Substitutions in a minibinder against an OB domain protein

The binder covered a patch of β-strands and adjoining loops on its target, an OB domain-containing protein from a Planctomycetota bacterium. This surface combined exposed backbone, a cluster of hydrophobic side chains and a border of charged residues.

Target sequence, possibly one domain of the full protein: MPNNSKTYISELKDNVGQEVTLCGWLYQSRASGKIQFLIIRDGTGLCQCILEKGKVSNELFEQLKHLGQESSLAVTGTIRADERSVGGFELAVTNAKIISPATDYPIQIDERYFRLDHPEFC

Starting minibinder, 74 residues: ESIIRAFYYAAKNRDYDAMLELAEYAEENDKELGEEMIYIYEAVKNGDPDYTDERLDDAYFIMQYMYYRHRERQ

Folding the sequences together gives this model.
């Protein structure tokens, strides 16, 4: 069965322990050593995605380390519940695809103008 | 945790000997955390331009996450 569908962040409570794909925009990231945190937004919530060196290709790890805020991407991995994480869930990344890197242009994204309800780009 | 905070301040002060000692101590009880500290130690010691004060703040946050994750698996 082709599985082009993605999971919305609001649905993660029903997917604990399963592998899902989230599509959205990079809200915030942190990186150190062998670990990156990517917080993804998709209009229904926020999800903390954990990227470990060695769990993805080295090329992908390096690309994501430098990915700009508000770039669009799809992230695949296994969900666990974690109340310490923003949104209450965490995704252990096994793969990702950068869909559209953010342009480094100095304009503030206005929430009234920018809608996240339609992540059809996946 | 106190060892993570000590490592963080050692990094900020460029106290390479303290960083290595703390990393080796951490590795005895938490291999992944210790390996992360060794990575940071080498980057800071070698003057890696990516290891600004902001990156060290990220490292502090991430090491705390790694510590709590390790305890959950025990």
């Amino acid at each position: 069965m082709p599985n082009n569908s993605k999971t919305y962040i609001s649905e993660l409570k029903d997917n604990v322990g399963q592998e899902v794909t989230l599509c959205g925009w990079l809200y915030q990231s942190r990186a150190s050593g062998k670990i990156q945190f990517l917080i993804i937004r998709d209009g229904t919530g926020l999800c903390q995605c954990i990227l470990e060196k060695g769990k993805v290709s080295n090329e992908l790890f390096e690309q994501l380390k430098h990915l700009g805020q508000e770039s669009s991407l799809a992230v695949t991995g296994t969900i666990r519940a974690d109340e310490r994480s923003v949104g209450g869930f965490e995704l252990a990344v096994t793969n990702a695809k950068i869909i559209s890197p953010a342009t480094d242009y100095p304009i503030q994204i206005d929430e009234r103008y920018f809608r996240l309800d339609h992540p059809e780009f996946c | 945790e106190s060892i993570i905070r000590a490592f963080y301040y050692a990094a900020k002060n460029r106290d390479y000997d303290a960083m290595l000692e703390l990393a080796e101590y951490a590795e005895e009880n938490d291999k992944e955390l210790g390996e992360e500290m060794i990575y940071i130690y080498e980057a800071v010691k070698n003057g890696d331009p990516d290891y600004t004060d902001e990156r060290l703040d990220d490292a502090y946050f991430i090491m705390q996450y790694m510590y709590y994750r390790h305890r959950e698996r025990q």

In the starting complex, binder helix 3 and the loop residue Y51 met the target's S32, G33 and K34. Binder helix 4 lay across the target's R30 and A31 and its hydrophobic I35, F37 and I50, reaching toward R84 and E90. All structures and outcomes here were computed, and none was checked by experiment. Each design was made from the best one so far, the incumbent, and compared with it. Substitutions always refer to the binder.

1. M66->R was predicted to be harmless, performing about as well as the starting design, which remained the incumbent. On helix 4, the methionine had rested against target I35. Arginine kept that contact and added a salt bridge to target E52. Meanwhile, binder R55 lost its hydrogen bond to the backbone of target A31 and came near the like-charged target K65, which may have offset the new pairing.

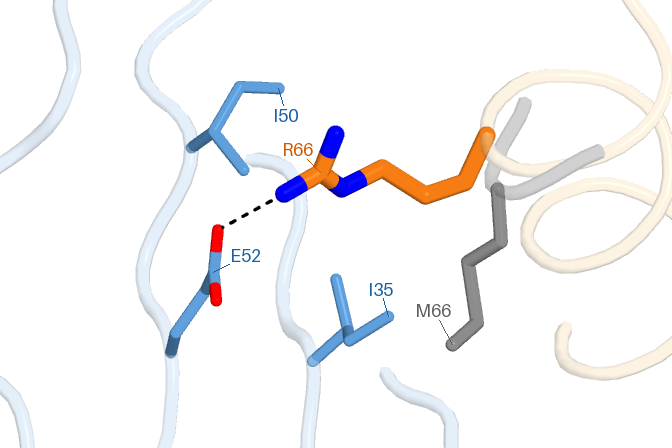
M66->R beside target I35, I50 and E52, with the old side chain in gray, the new one in orange and target residues in blue. Throughout, dashed lines are the polar contacts of just the one model drawn; the text counts only contacts that most of the models share.

2. E36->D was predicted to be harmful and was dropped. From helix 3, the glutamate had hydrogen-bonded to target S32 and the backbone of G33 and K34. With aspartate, the binder could not be placed reliably on the target. Aspartate has the same charge but is one methylene shorter, so reach probably mattered at this loop.

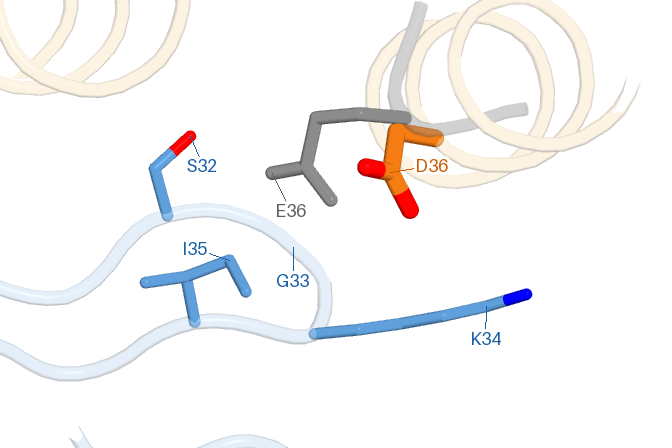
E36->D with target S32, G33, K34 and I35.

3. For Y65->F + E72->Q, the prediction was neutral, and the incumbent stayed. Both positions lay on helix 4. Phenylalanine preserved the ring's packing against target F37 and I50 but gave up the contact with target E90, including the hydroxyl's hydrogen bond. Glutamine lost both the salt bridge to target R84 and an unfavorable approach to the acidic target D82. Taken together, these polar contacts appeared dispensable.

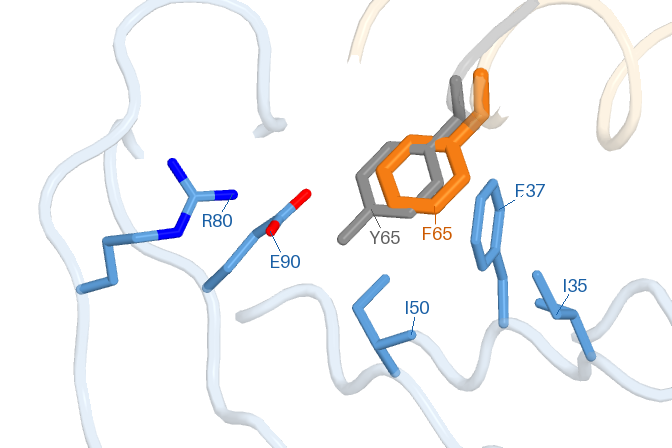
Y65->F among target I35, F37, I50, R80 and E90.

4. D58->F + E72->Y was predicted to be very harmful. Binder D58, on helix 4, had formed a salt bridge with target R30 and a hydrogen bond to the backbone of target A31, while binder E72 had paired with target R84. No dependable complex emerged. Phenylalanine is bulky and can make neither of the aspartate's polar bonds, a plausible cause, although neither substitution was tested alone.

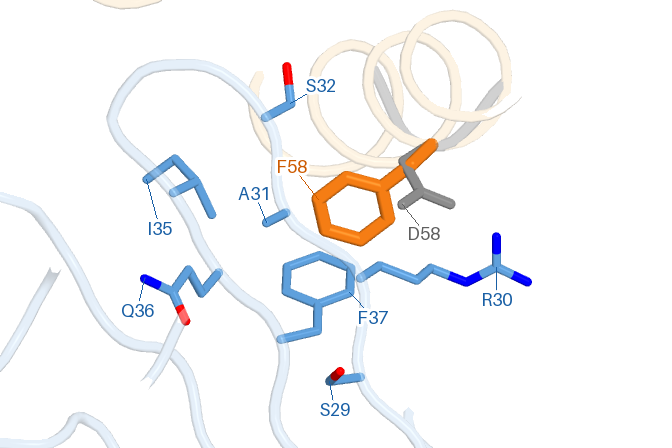
D58->F overlaid on the earlier design's pose, near target R30, A31, S32 and F37.

5. D58->Q came out as harmless in the prediction, with no gain to carry forward. Glutamine still lay against target R30 and bonded to the backbone of target A31, but the salt bridge was gone. Binder E36 also picked up packing against target S32. This suggested that hydrogen bonding and fit mattered more at position 58 than negative charge.

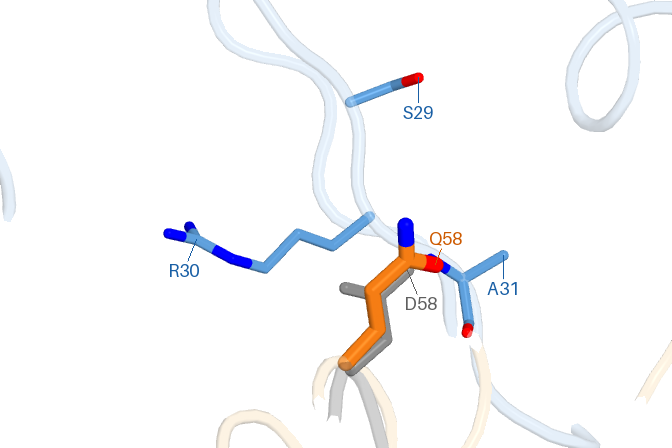
D58->Q next to target S29, R30 and A31.

6. E36->L was predicted to be harmful. Leucine's side chain cannot reproduce the glutamate's hydrogen bonds to target S32 and the neighboring backbone, and the binder's placement became uncertain. Together with the aspartate result, this pointed to a need for both length and polarity.

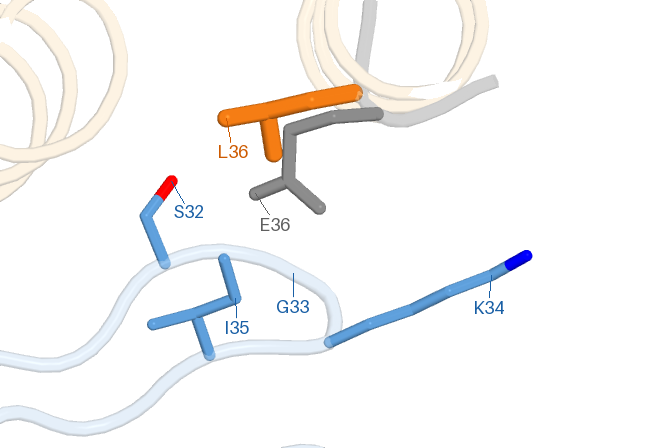
E36->L facing target S32, G33, K34 and I35.

7. The prediction for R55->D + A59->R was strongly harmful. On helix 4, R55 had leaned on target A31 and hydrogen-bonded to its backbone, whereas A59 had only grazed target S32. The variant had no trustworthy binding arrangement. Losing the arginine's reach and hydrogen bond donors could have been responsible, as could crowding at position 59, but the pair did not separate these effects.

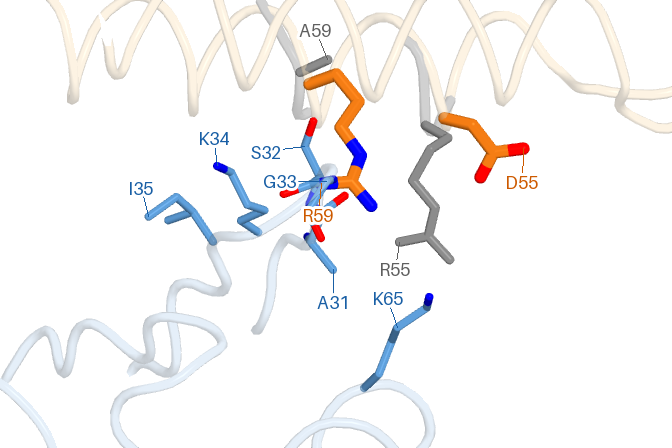
R55->D + A59->R laid onto the earlier design's pose, with target A31 through I35 and K65.

8. I62->M + R69->K was predicted to do considerable harm. Both sat on helix 4, where I62 had contacted target R30, A31, S32, I35 and F37, and R69 had paired with target E90 while lying near the like-charged R80. Although the substitutions conserved hydrophobicity and charge, the complex could not be modelled with confidence. The longer methionine may have fitted poorly, or lysine may have failed to replace arginine's broader charged group.

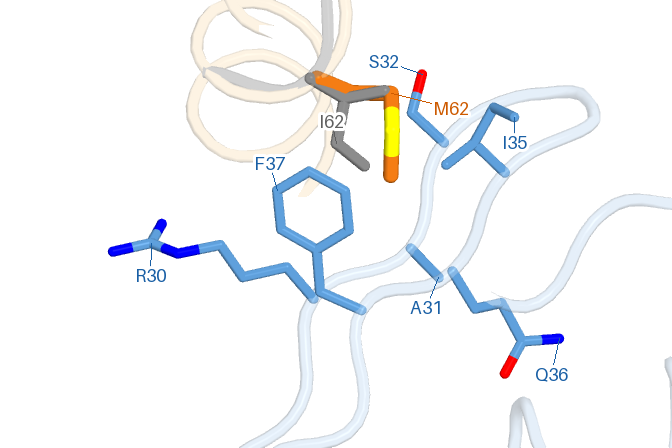
I62->M superimposed on the earlier design's pose, among target R30, A31, S32, I35 and F37.

9. Y39->K + Y51->F was predicted to be very harmful. Both tyrosines had engaged target G33, Y39 by packing from helix 3 and Y51 by a hydrogen bond from a binder loop to its backbone. Glycine leaves the backbone accessible to flat rings and polar groups. Removing one tyrosine's ring and the other's hydroxyl may have undone that fit, and no reliable placement was found.

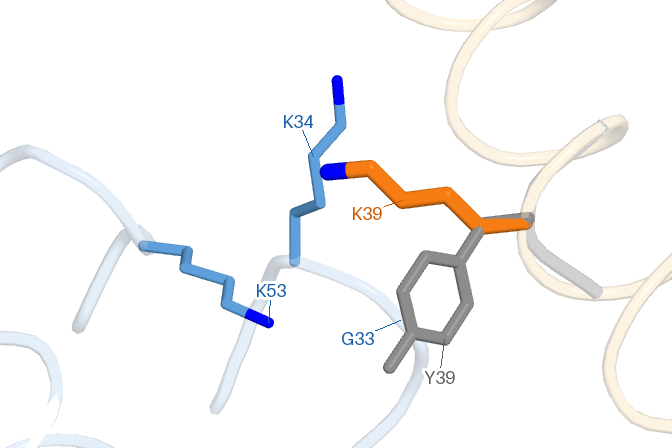
Y39->K set on the earlier design's pose, beside target G33, K34 and K53.

10. D50->E was harmless by prediction and left the starting design as the incumbent. The loop aspartate had scarcely reached target K65 and H66. The longer glutamate made a salt bridge with the former and a hydrogen bond with the latter, and binder Y68 settled against target R84. However, the new carboxylate also approached target E62, and that repulsion may have cancelled the gains.

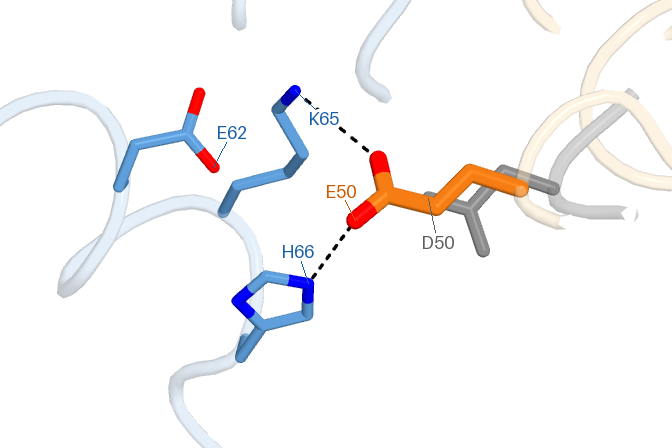
D50->E with target E62, K65 and H66.

11. I62->A was predicted to be very helpful, and this design became the incumbent. Isoleucine had touched target R30, A31, S32, I35 and F37, of which alanine retained only F37. Elsewhere, binder E36 gained packing against target S32, and binder Y65 against target I35. The branched isoleucine may have acted as a spacer, so that a small side chain let its neighbors seat better. Its many contacts had been a poor guide to its value.

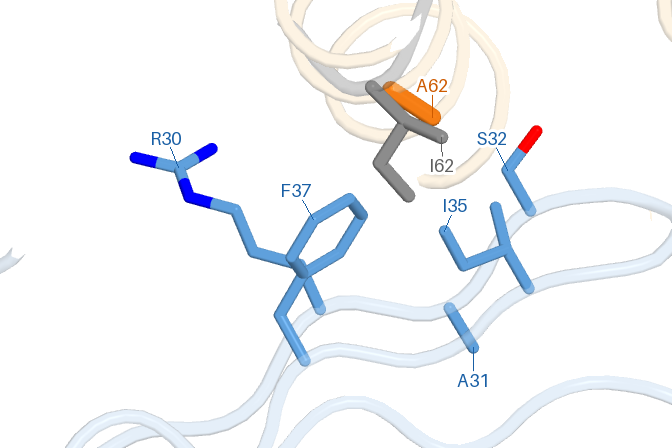
I62->A against target R30, A31, S32, I35 and F37.

12. Y65->R + Y68->H, made with A62 in place, was predicted to be severely harmful. Binder Y65 had covered target I35, F37 and I50 and bonded to E90, while Y68, further along helix 4, had only brushed target R84. The variant gave no credible complex. Since phenylalanine had been tolerated at position 65, replacing the ring with a charge over hydrophobic residues was a likely cause, though the histidine could have contributed.

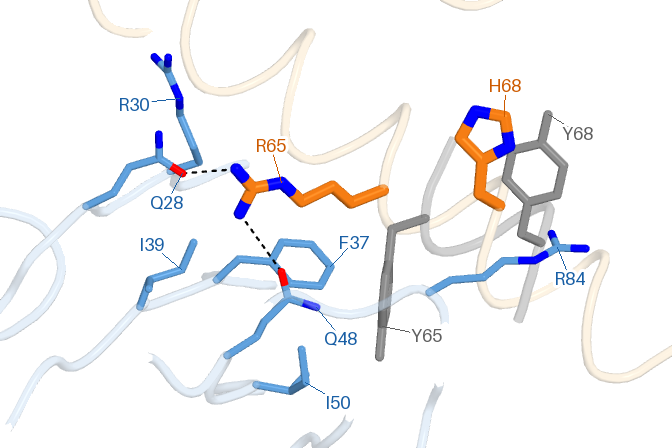
Y65->R + Y68->H with target residues including R30, F37, Q48, I50 and R84.

13. Y39->K alone was predicted to be very harmful. In the incumbent, this tyrosine lay against target G33, K34 and K53, and with lysine the binder's position was unresolved. The substitution removed a broad packing surface and probably brought positive charge close to the target's lysines. It might also have sufficed to explain design 9, leaving the effect of Y51->F unknown.

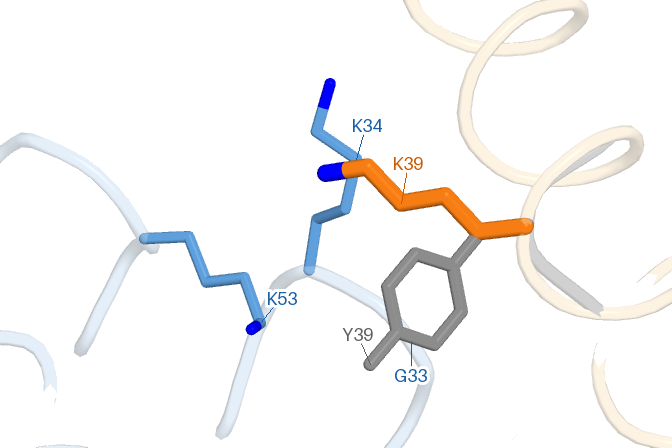
Y39->K overlaid on the earlier design's pose, with target G33, K34 and K53.

14. R69->F had a large harmful effect in the prediction. The arginine, which had paired with target E90 at the start, formed a salt bridge with target E52 in the incumbent. Phenylalanine could pair with neither, and no convincing docking resulted. This part of helix 4 appeared to suit a positive side chain facing the target's acidic residues.

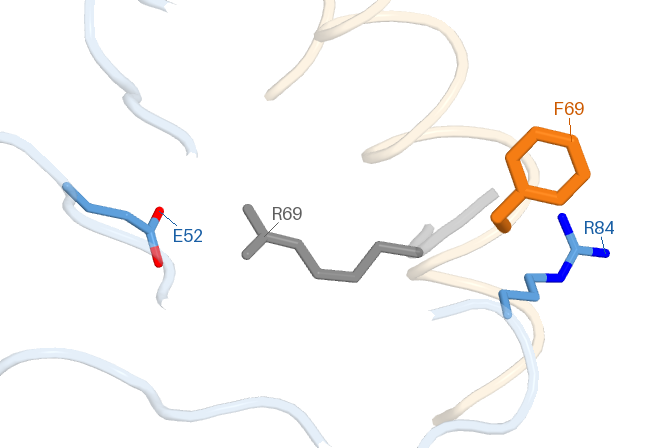
R69->F placed on the earlier design's pose, near target E52 and R84.

15. F61->Y + Y68->R was predicted to be helpful, and both substitutions joined A62 in the new incumbent. On helix 4, Y61 kept the phenylalanine's packing against target R30 and F37, and its hydroxyl added a hydrogen bond to target Q48. Position 68 went from a marginal contact with target R84 to placing a like charge near it. The hydrogen bond offered the more natural explanation, but neither substitution was isolated.

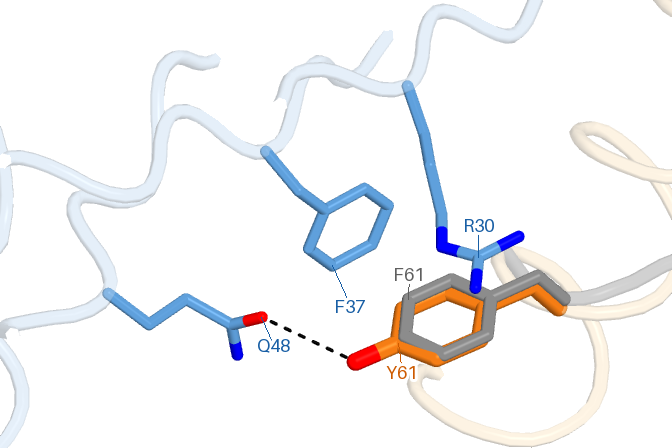
F61->Y beside target R30, F37 and Q48.

16. E36->Q + D50->E was predicted to be very harmful and was not kept. Glutamine still hydrogen-bonded to target S32 and the K34 backbone but lost the packing and backbone bond at target G33. Binder R55 stopped packing against target A31, and binder D58 lost its bond to that residue's backbone, although binder E72 gained a salt bridge to target R80. This time binder E50 hardly reached target K65 and H66. Because D50->E had been harmless in the starting design, the loss of the carboxylate at position 36 was the likelier cause.

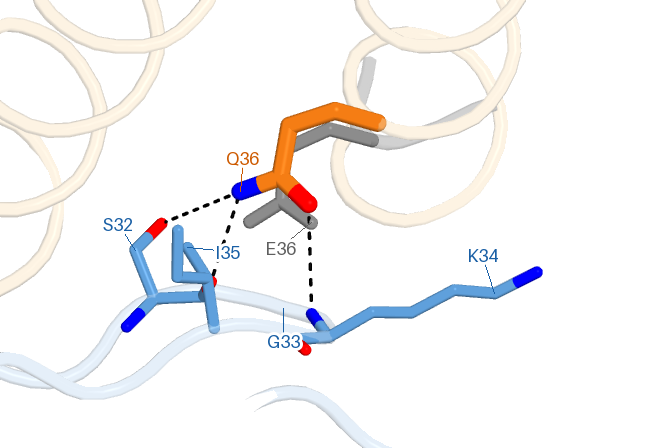
E36->Q alongside target S32, G33, K34 and I35.

The best design overall was design 15, which carried F61->Y + I62->A + Y68->R. It was predicted to be far better than the start, and its interface was modelled with confidence.

Final sequence: ESIIRAFYYAAKNRDYDAMLELAEYAEENDKELGEEMIYIYEAVKNGDPDYTDERLDDAYYAMQYMYRRHRERQ

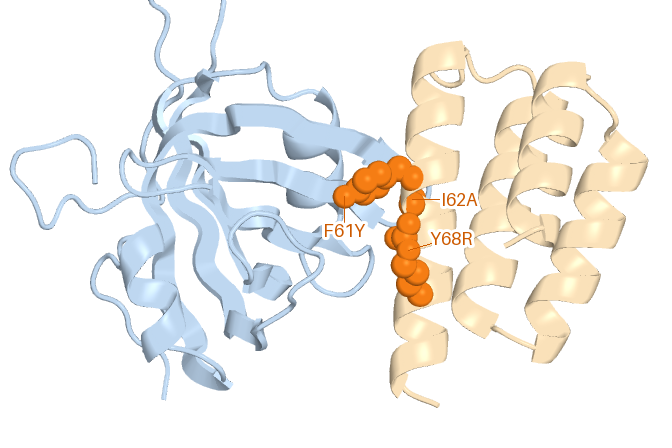
The whole final complex, with the target in pale blue, the binder in pale orange and side chains that differ from the start as orange spheres.

The predictions favored a binder that held the target's backbone from A31 to K34 while covering the adjacent hydrophobic strands. At the loop, they preferred glutamate at binder position 36, apparently for both reach and charge, and tyrosine at 39. Binder Y51 and R55 supplied further bonds to the target backbone, though neither was varied alone, and position 58 accepted aspartate or glutamine. Over the strands, the predictions favored a small alanine at binder position 62, flanked by aromatic rings at 61 and 65, with tyrosine at 61 able to reach target Q48. Arginine at binder position 69 complemented the nearby acidic residues.

The changes to avoid, on these predictions, were a shorter or nonpolar side chain at binder position 36, lysine at 39 and phenylalanine at 69. Paired substitutions also cast doubt on glutamine at 36, phenylalanine at 58 and arginine at 65. Extra salt bridges from positions 50 and 66 brought no predicted benefit, whereas reducing bulk at the center of the interface brought the largest.